# Design review: a minibinder for a putative Synechococcus secreted protein

The target was a putative conserved secreted protein from an unclassified Synechococcus, or possibly one domain of it.

Target sequence: MNIKIILTSILSVAASTWLANPVHSFTSEINAIESVIENRVGTKVLWSNGHDLCKGDIYGFYNPEKDVVVMCQENHSFDYNELIGTLKHEGWHAVQHKCNNNKAALSDELIRKHMDSRTRNVLHNYPHKQHRSEAEARVVENIPTKNWISGVEFYCS

Starting binder sequence: MREPTEADRAARREYERAMDELHKRLGASDDREEKKRIIRRIIETSLNHLDESAARRERDDAAAA

Structure prediction before any mutation:
């Protein structure tokens, strides 16, 4: 038995355990959200560096004509919660468009109850017909990933 | 980053128990209208937990200031 083989096995296990917990959980959560968007909603997720619309400091967008969620990599500050929130927000617009006739899925009462003052203020810049759908996306972007996925799987079933 | 208080841990335990029950009922249901009600309850329970946790953190931060 070769000592190098044993050391390689030990390093592989330690590296896998060490990297899997912090890096795998981050990558695993993003991968789970992307997988649900692509496999249950049927929408592609594009991680862009250089898309023309990303040049205006936006974090991402949903294009309903092309049926694509674009994540603007160049504009993110490596904030894990920002990435997850943006992905859930734009992914939920795909749910609204493809699975709920381009309309908010939740009741007005639930959306209004959990809408914060910042959301109320920014809605003044949107046409009124878009207020409920945008408010909903801003509300659901904060829920835990497991529960967000359960919602997507139900509405796009 | 502050360590969780006992109030934080108790709230989390209650949230996890309620959420586990809701997901069990979701998986056992064959009725789409019932599933819709359960999904809305899952979302609402998530949001209430987040709001209550944020409110408690603000009170704790104000008391420590």
């Amino acid at each position: 038995m070769n000592i190098k083989i044993i050391l390689t096995s030990i390093l592989s296990v330690a590296a896998s355990t060490w990297l899997a917990n912090p890096v795998h959980s981050f990558t695993s959560e993003i991968n789970a959200i992307e997988s649900v968007i692509e496999n249950r909603v049927g929408t592609k997720v594009l991680w862009s560096n250089g898309h023309d619309l990303c040049k205006g400091d936006i974090y991402g967008f949903y294009n309903p004509e092309k049926d694509v969620v674009v994540m603007c990599q160049e504009n993110h500050s490596f904030d894990y919660n920002e990435l997850i929130g943006t992905l859930k927000h734009e992914g939920w617009h795909a749910v609204q468009h493809k699975c709920n006739n381009n309309k908010a899925a939740l009741s007005d009462e639930l959306i209004r109850k959990h809408m914060d003052s910042r959301t109320r203020n920014v809605l003044h810049n949107y046409p009124h017909k878009q207020h409920r759908s945008e408010a909903e996306a801003r509300v659901v972007e904060n829920i835990p990933t497991k529960n967000w996925i359960s919602g997507v799987e139900f509405y796009c079933s | 980053m502050r360590e969780p208080t006992e109030a934080d841990r108790a709230a989390r335990r209650e949230y996890e128990r309620a959420m586990d029950e809701l997901h069990k009922r979701l998986g056992a249901s064959d009725d789409r209208e019932e599933k819709k009600r359960i999904i809305r309850r899952i979302i609402e329970t998530s949001l209430n937990h987040l709001d209550e946790s944020a409110a408690r953190r603000e009170r704790d931060d104000a008391a420590a200031a």

All structures and binding outcomes here were computed, with no measured affinities behind them.

## 1. I43V

According to the prediction, I43V made the binder much worse at holding the target. In the starting design, which served as the first reference, Ile43 on helix 2 rested against target Leu106. The shorter valine may have left that nonpolar contact underfilled, but the variant could not be placed reliably and was dropped.

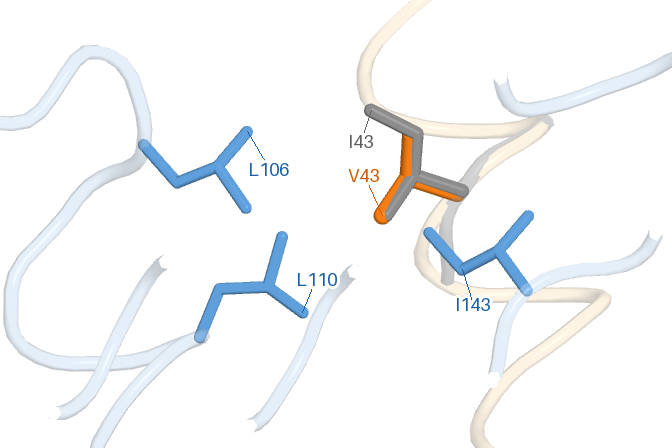
I43V near target Leu106, Leu110 and Ile143, with the old side chain gray, the new one orange and target residues blue. Throughout, dashed lines are the polar contacts of just the one model drawn; the discussion ignores those that don't recur across predictions.

## 2. N48V

Swapping in N48V was predicted to leave a far weaker binder. Asn48, on binder helix 2, only grazed target Lys113 and His114, yet valine left no dependable binding arrangement. Such light contacts did not explain the loss, although valine may have suited these polar neighbours poorly. Asn48 stayed.

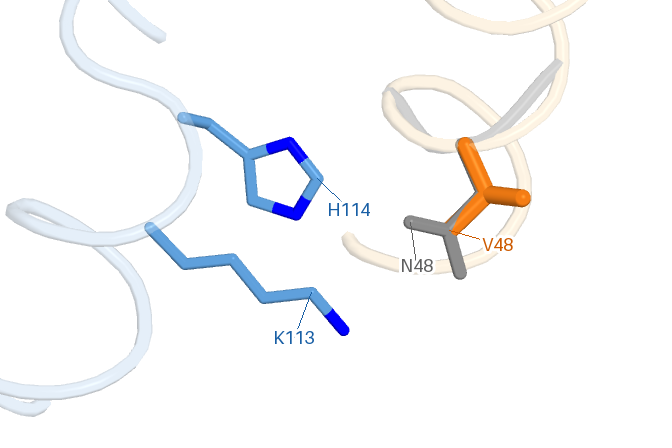
N48V beside target Lys113 and His114.

## 3. L50Q

Predicted binding after L50Q was sharply reduced. Leu50, on binder helix 2, had leaned on target Asn142, and the variant's position was uncertain. Leucine's nonpolar surface seemed useful even against a polar partner, and it was retained.

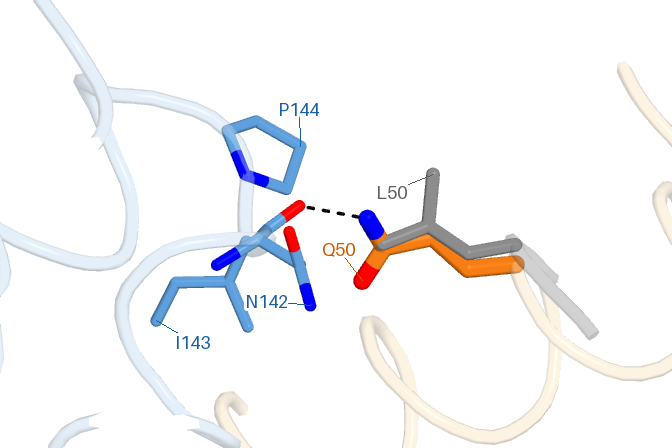
L50Q with target Asn142, Ile143 and Pro144.

## 4. S46N

With S46N present, the binder's modelled hold loosened greatly. Ser46, on binder helix 2, had touched target Ile143 and hydrogen-bonded to target Asn147. Asparagine can also form hydrogen bonds, but no trustworthy complex emerged to show why it fared so poorly. The reference stood.

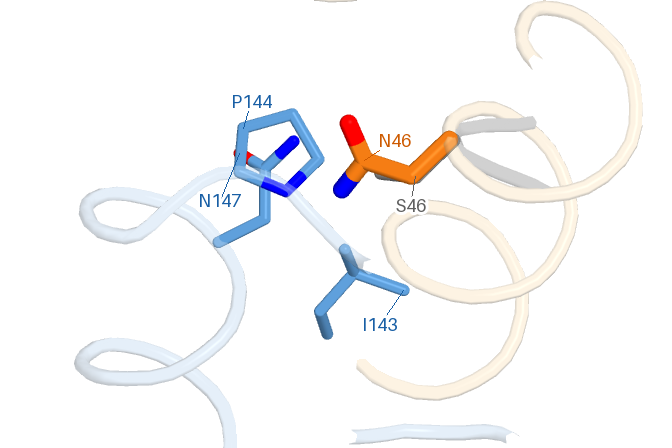
S46N, laid onto the earlier design's pose, near target Ile143, Pro144 and Asn147.

## 5. I42S

The prediction had I42S making the binder much worse at holding the target. Ile42, on binder helix 2, had lain against target Asn147. Small, polar serine probably removed useful packing there, though the variant had no reliable placement to confirm it. The replacement was discarded.

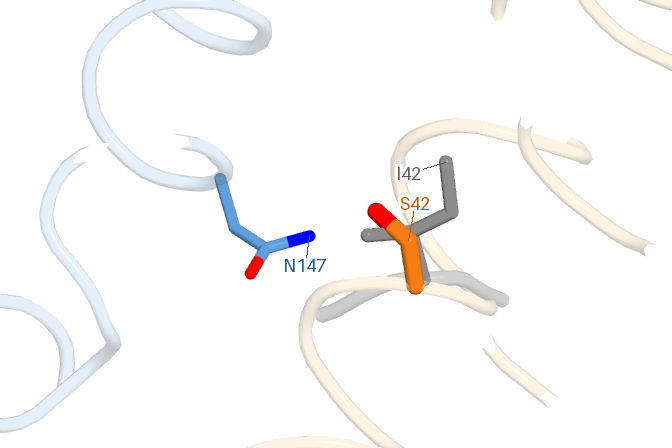
I42S next to target Asn147.

## 6. H23F

Introducing H23F gave a far weaker predicted binder. His23, on binder helix 1, had contacted target Lys146 and hydrogen-bonded to target Ser150. Phenylalanine kept a ring but lacked the nitrogens for that bond, a possible reason why no convincing complex formed. His23 remained.

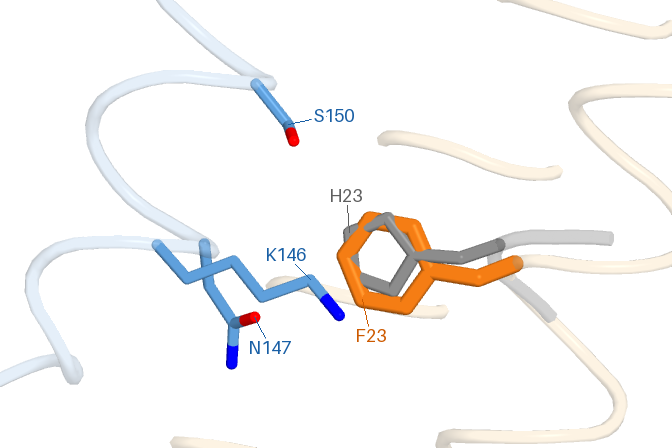
H23F among target Lys146, Asn147 and Ser150.

## 7. S46T and L50K

Computed binding after S46T and L50K fell steeply. On binder helix 2, Ser46 had met target Ile143 and Asn147, while Leu50 had met target Asn142. The variant could not be positioned with confidence, and this step did not separate threonine's branching from lysine's charge. Neither replacement was kept.

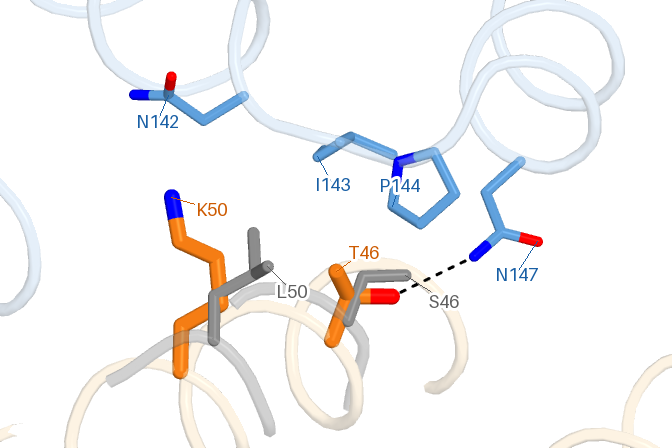
S46T and L50K with target Asn142, Ile143, Pro144 and Asn147.

## 8. I43H and E44W

With I43H and E44W both present, the predicted hold tightened. On binder helix 2, His43 kept isoleucine's contact with target Leu106, reached Ile143 and Asn147, and hydrogen-bonded to the Asn147 backbone. Binder Trp44 gave up glutamate's salt bridge to target Lys113 and lay across Glu109, Leu110 and Lys113.

Elsewhere, binder Arg32 gained a bond to the backbone of target Phe154 and binder Ile39 reached target Tyr155, while binder Met19 and Leu47 lost touch with target Asn147 and Val139, respectively. This design became the reference, though neither replacement could yet take the credit.

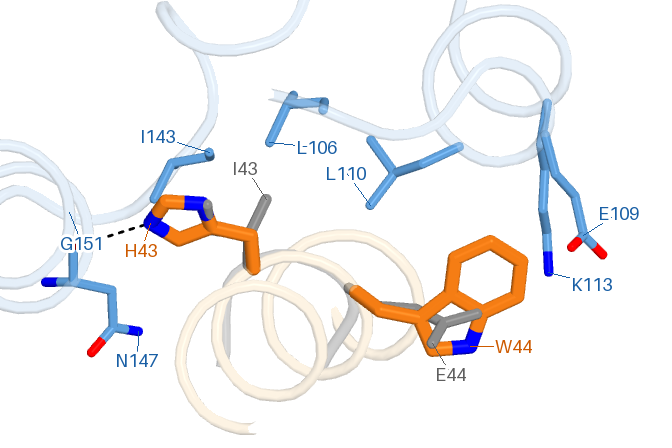
I43H and E44W with target residues including Leu106, Leu110, Lys113, Ile143 and Asn147.

## 9. H23I and R40L

According to the prediction, H23I with R40L made the binder much worse at holding the target. Binder His23 had hydrogen-bonded to target Ser150, and Arg40, on binder helix 2, had bonded to the backbone of target Ala105 and touched Ser107. Neither nonpolar replacement could supply such bonds, but their separate effects were unknown and the complex was unresolved. Both were dropped.

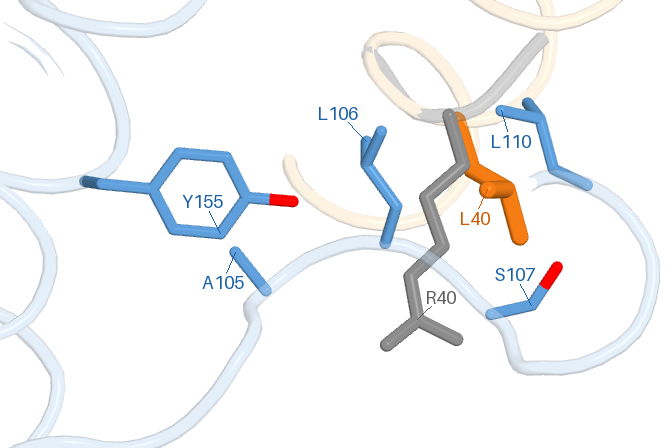
R40L, laid onto the earlier design's pose, near target Ala105, Leu106 and Ser107.

## 10. W44E

Swapping in W44E left a stronger predicted binder, which became the reference. The restored Glu44 touched target Leu110, without tryptophan's contacts to Glu109 and Lys113 or the original salt bridge. Binder Met19 regained target Asn147, and binder Leu47 regained target Val139 while losing Asn142.

Only I43H now distinguished the reference from the start, so histidine earned the credit for the advance, plausibly through its backbone hydrogen bond. Tryptophan's broader contact had apparently been a handicap.

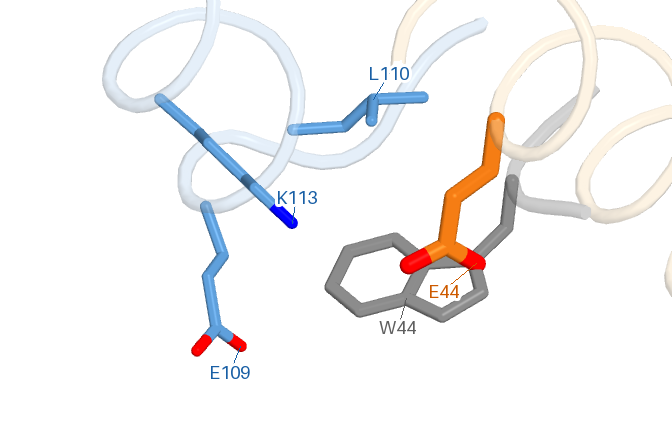
W44E beside target Glu109, Leu110 and Lys113.

## 11. M19I

Predicted binding after M19I improved. On binder helix 1, both methionine and isoleucine rested against target Asn147, while binder His43 lost its packing against that residue but kept its backbone bond. The contacts did not explain the gain, though the less flexible isoleucine may have cost less to fix in place. M19I joined I43H in the reference.

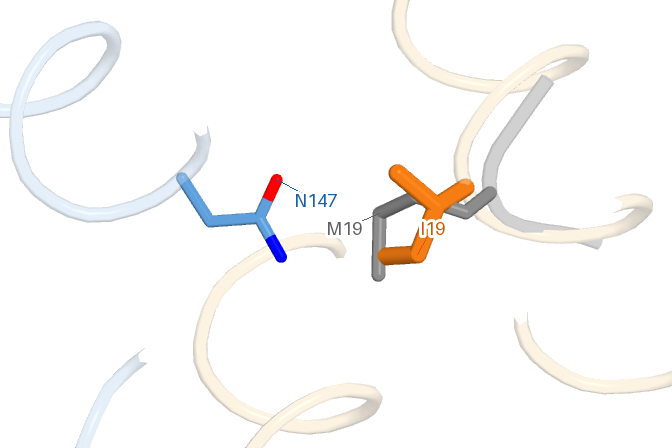
M19I next to target Asn147.

## 12. S46D

With S46D present, the modelled hold stayed about the same. Binder Asp46 preserved serine's hydrogen bond to target Asn147 and added packing against Ile143, Pro144 and Asn147. Meanwhile, binder Tyr15 and Ile19 lost target Asn147, and binder His23 switched its bond from target Ser150 to Asn147. Gains and losses perhaps cancelled, and Ser46 stayed. Aspartate's tolerance argued against size alone explaining step 4, although the reference had since changed.

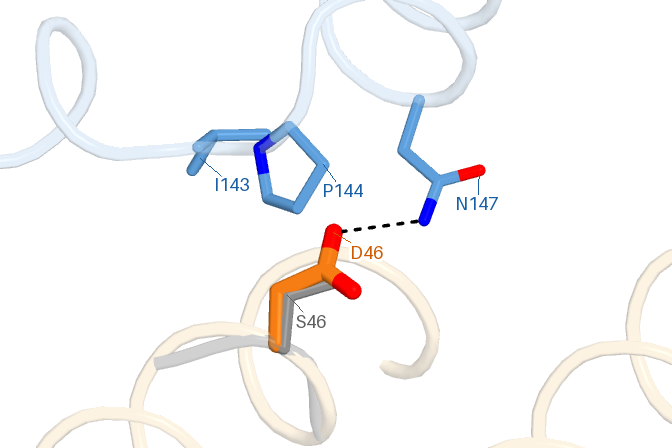
S46D near target Ile143, Pro144 and Asn147, with the old binder laid onto the new pose.

## 13. N48Q

By the prediction, N48Q made the binder no better or worse at holding the target. Binder Asn48 by now hydrogen-bonded to target Lys113 and His114, whereas the longer glutamine merely brushed them. Together with step 2, this suggested that a polar side chain mattered more than those particular bonds. The reference was unchanged.

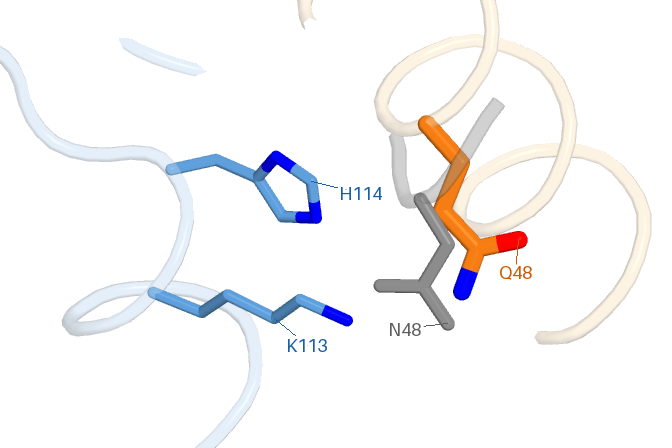
N48Q beside target Lys113 and His114.

## 14. H23E and H43V

Introducing H23E and H43V left a far weaker predicted binder, with no credible placement. Binder His23 had engaged target Lys146 and Ser150, and binder His43 had engaged target Ile143 and the Asn147 backbone. Valine could not supply that backbone bond and had also fared badly in step 1, but this pair alone could not apportion the loss. Both histidines stayed.

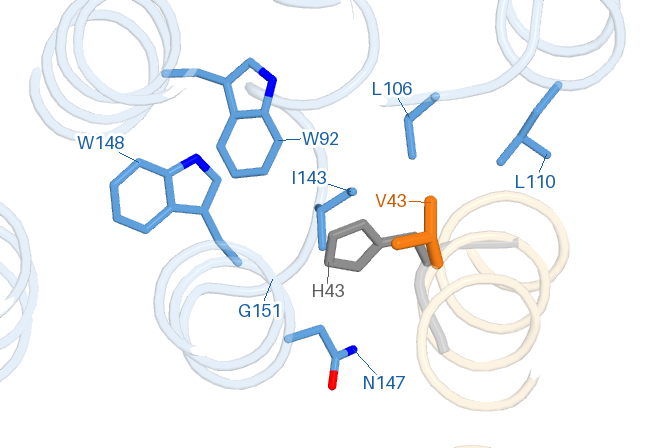
H43V with target residues including Trp92, Leu106, Ile143 and Asn147.

## 15. I39G

Computed binding after I39G was reduced. Ile39, on binder helix 2, had covered target Ser150, Gly151, Phe154 and Tyr155, whereas glycine only skimmed Ser150 and Gly151. Binder Arg32 also lost its hold on target Phe154 and Ser157. New contacts, including binder Leu26 with target Phe154, apparently could not offset the missing bulk, and glycine may also have destabilized the helix. Ile39 was retained.

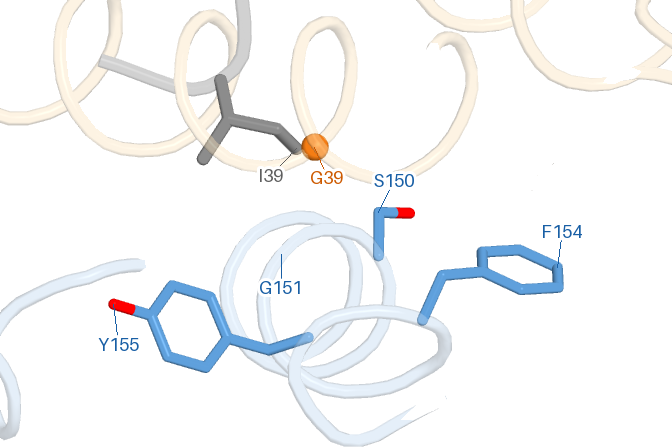
I39G facing target Ser150, Gly151, Phe154 and Tyr155.

## 16. R40I

With R40I in place, the predicted hold was essentially unchanged. Binder Arg40's hydrogen bond to the backbone of target Ala105 gave way to glancing contacts with target Leu106, Leu110 and Tyr155. That bond therefore seemed dispensable, pointing tentatively to H23I in step 9, although leucine at position 40 was never tried alone. The reference kept Arg40.

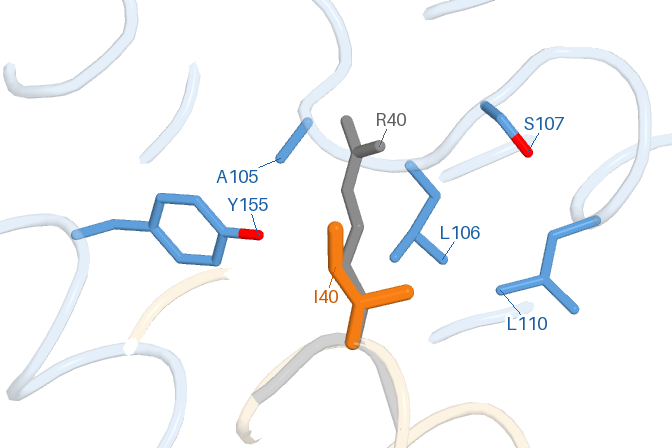
R40I near target Ala105, Leu106, Leu110 and Tyr155.

## 17. H23E

According to the prediction, H23E alone made the binder worse at holding the target. Binder Glu23 formed a salt bridge with target Lys146 but lost histidine's bond to Ser150, and binder Ile19 parted from target Asn147. The charge pair seemed an inadequate substitute and was not kept. The loss was milder than in step 14, implying that H43V had added damage there.

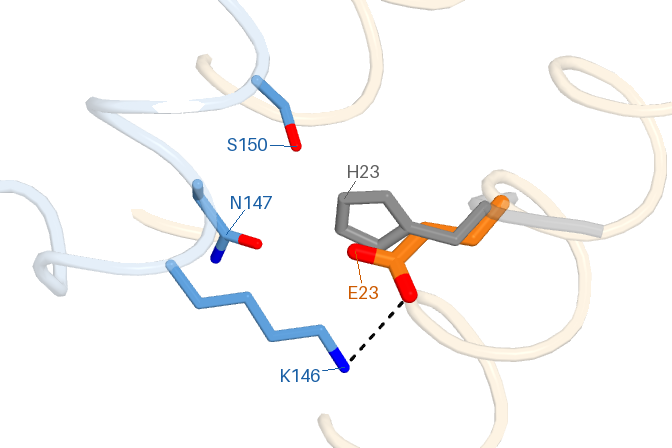
H23E among target Lys146, Asn147 and Ser150.

## 18. D51S

Swapping in D51S was predicted to leave an about equally good binder. On binder helix 2, serine maintained aspartate's hydrogen bond to target His114, suggesting that the negative charge was unnecessary. The reference stayed as it was.

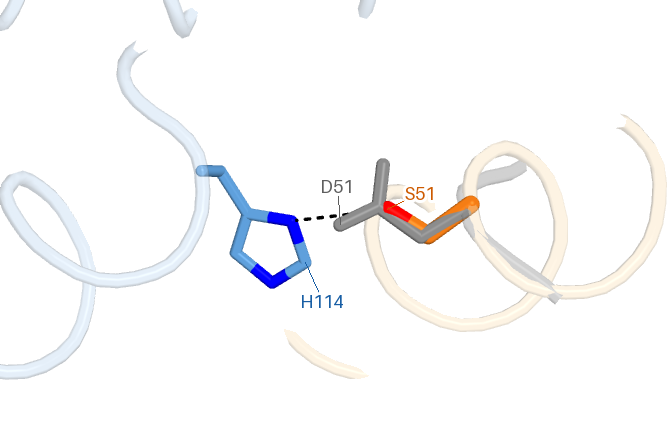
D51S beside target His114.

## The final design and what the target favored

The best design came from step 11 and carried M19I and I43H. It was predicted to bind far better than the start, with a confidently modelled interface.

Final binder sequence: MREPTEADRAARREYERAIDELHKRLGASDDREEKKRIIRRIHETSLNHLDESAARRERDDAAAA

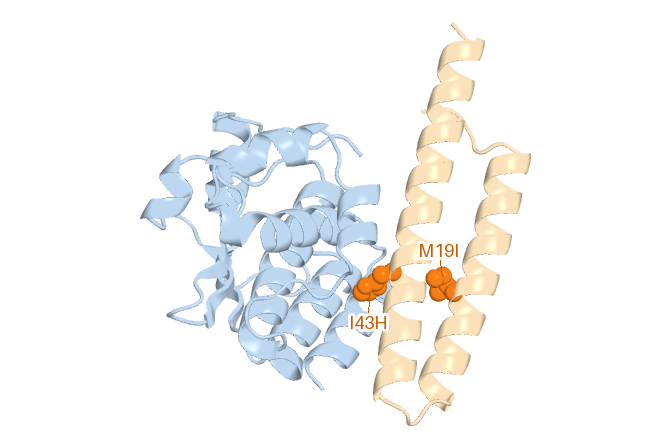
The final complex, with the target pale blue, the binder pale orange and the M19I and I43H side chains as orange spheres.

The predictions favored a binder that surrounded target Asn147, with packing from binder Ile19 and Ile42 and hydrogen bonds from binder Tyr15, Ser46 and His43. They also favored binder His23 against target Ser150, nonpolar bulk at binder position 39 against target Phe154 and Tyr155, and binder Leu50 against target Asn142. Binder Arg32, Lys35 and Lys36 flanked target Phe154, and binder Leu47 covered target Leu110, His114, Val139 and Ile143, but these positions, like Tyr15, were never varied.

On the binder, isoleucine at 40, aspartate at 46, glutamine at 48 and serine at 51 were tolerated without predicted gain. The predictions argued against replacing His23, shrinking Ile39 or Ile42, and using valine at 43 or 48, tryptophan at 44, asparagine at 46 or glutamine at 50. They also disfavored threonine at 46 combined with lysine at 50.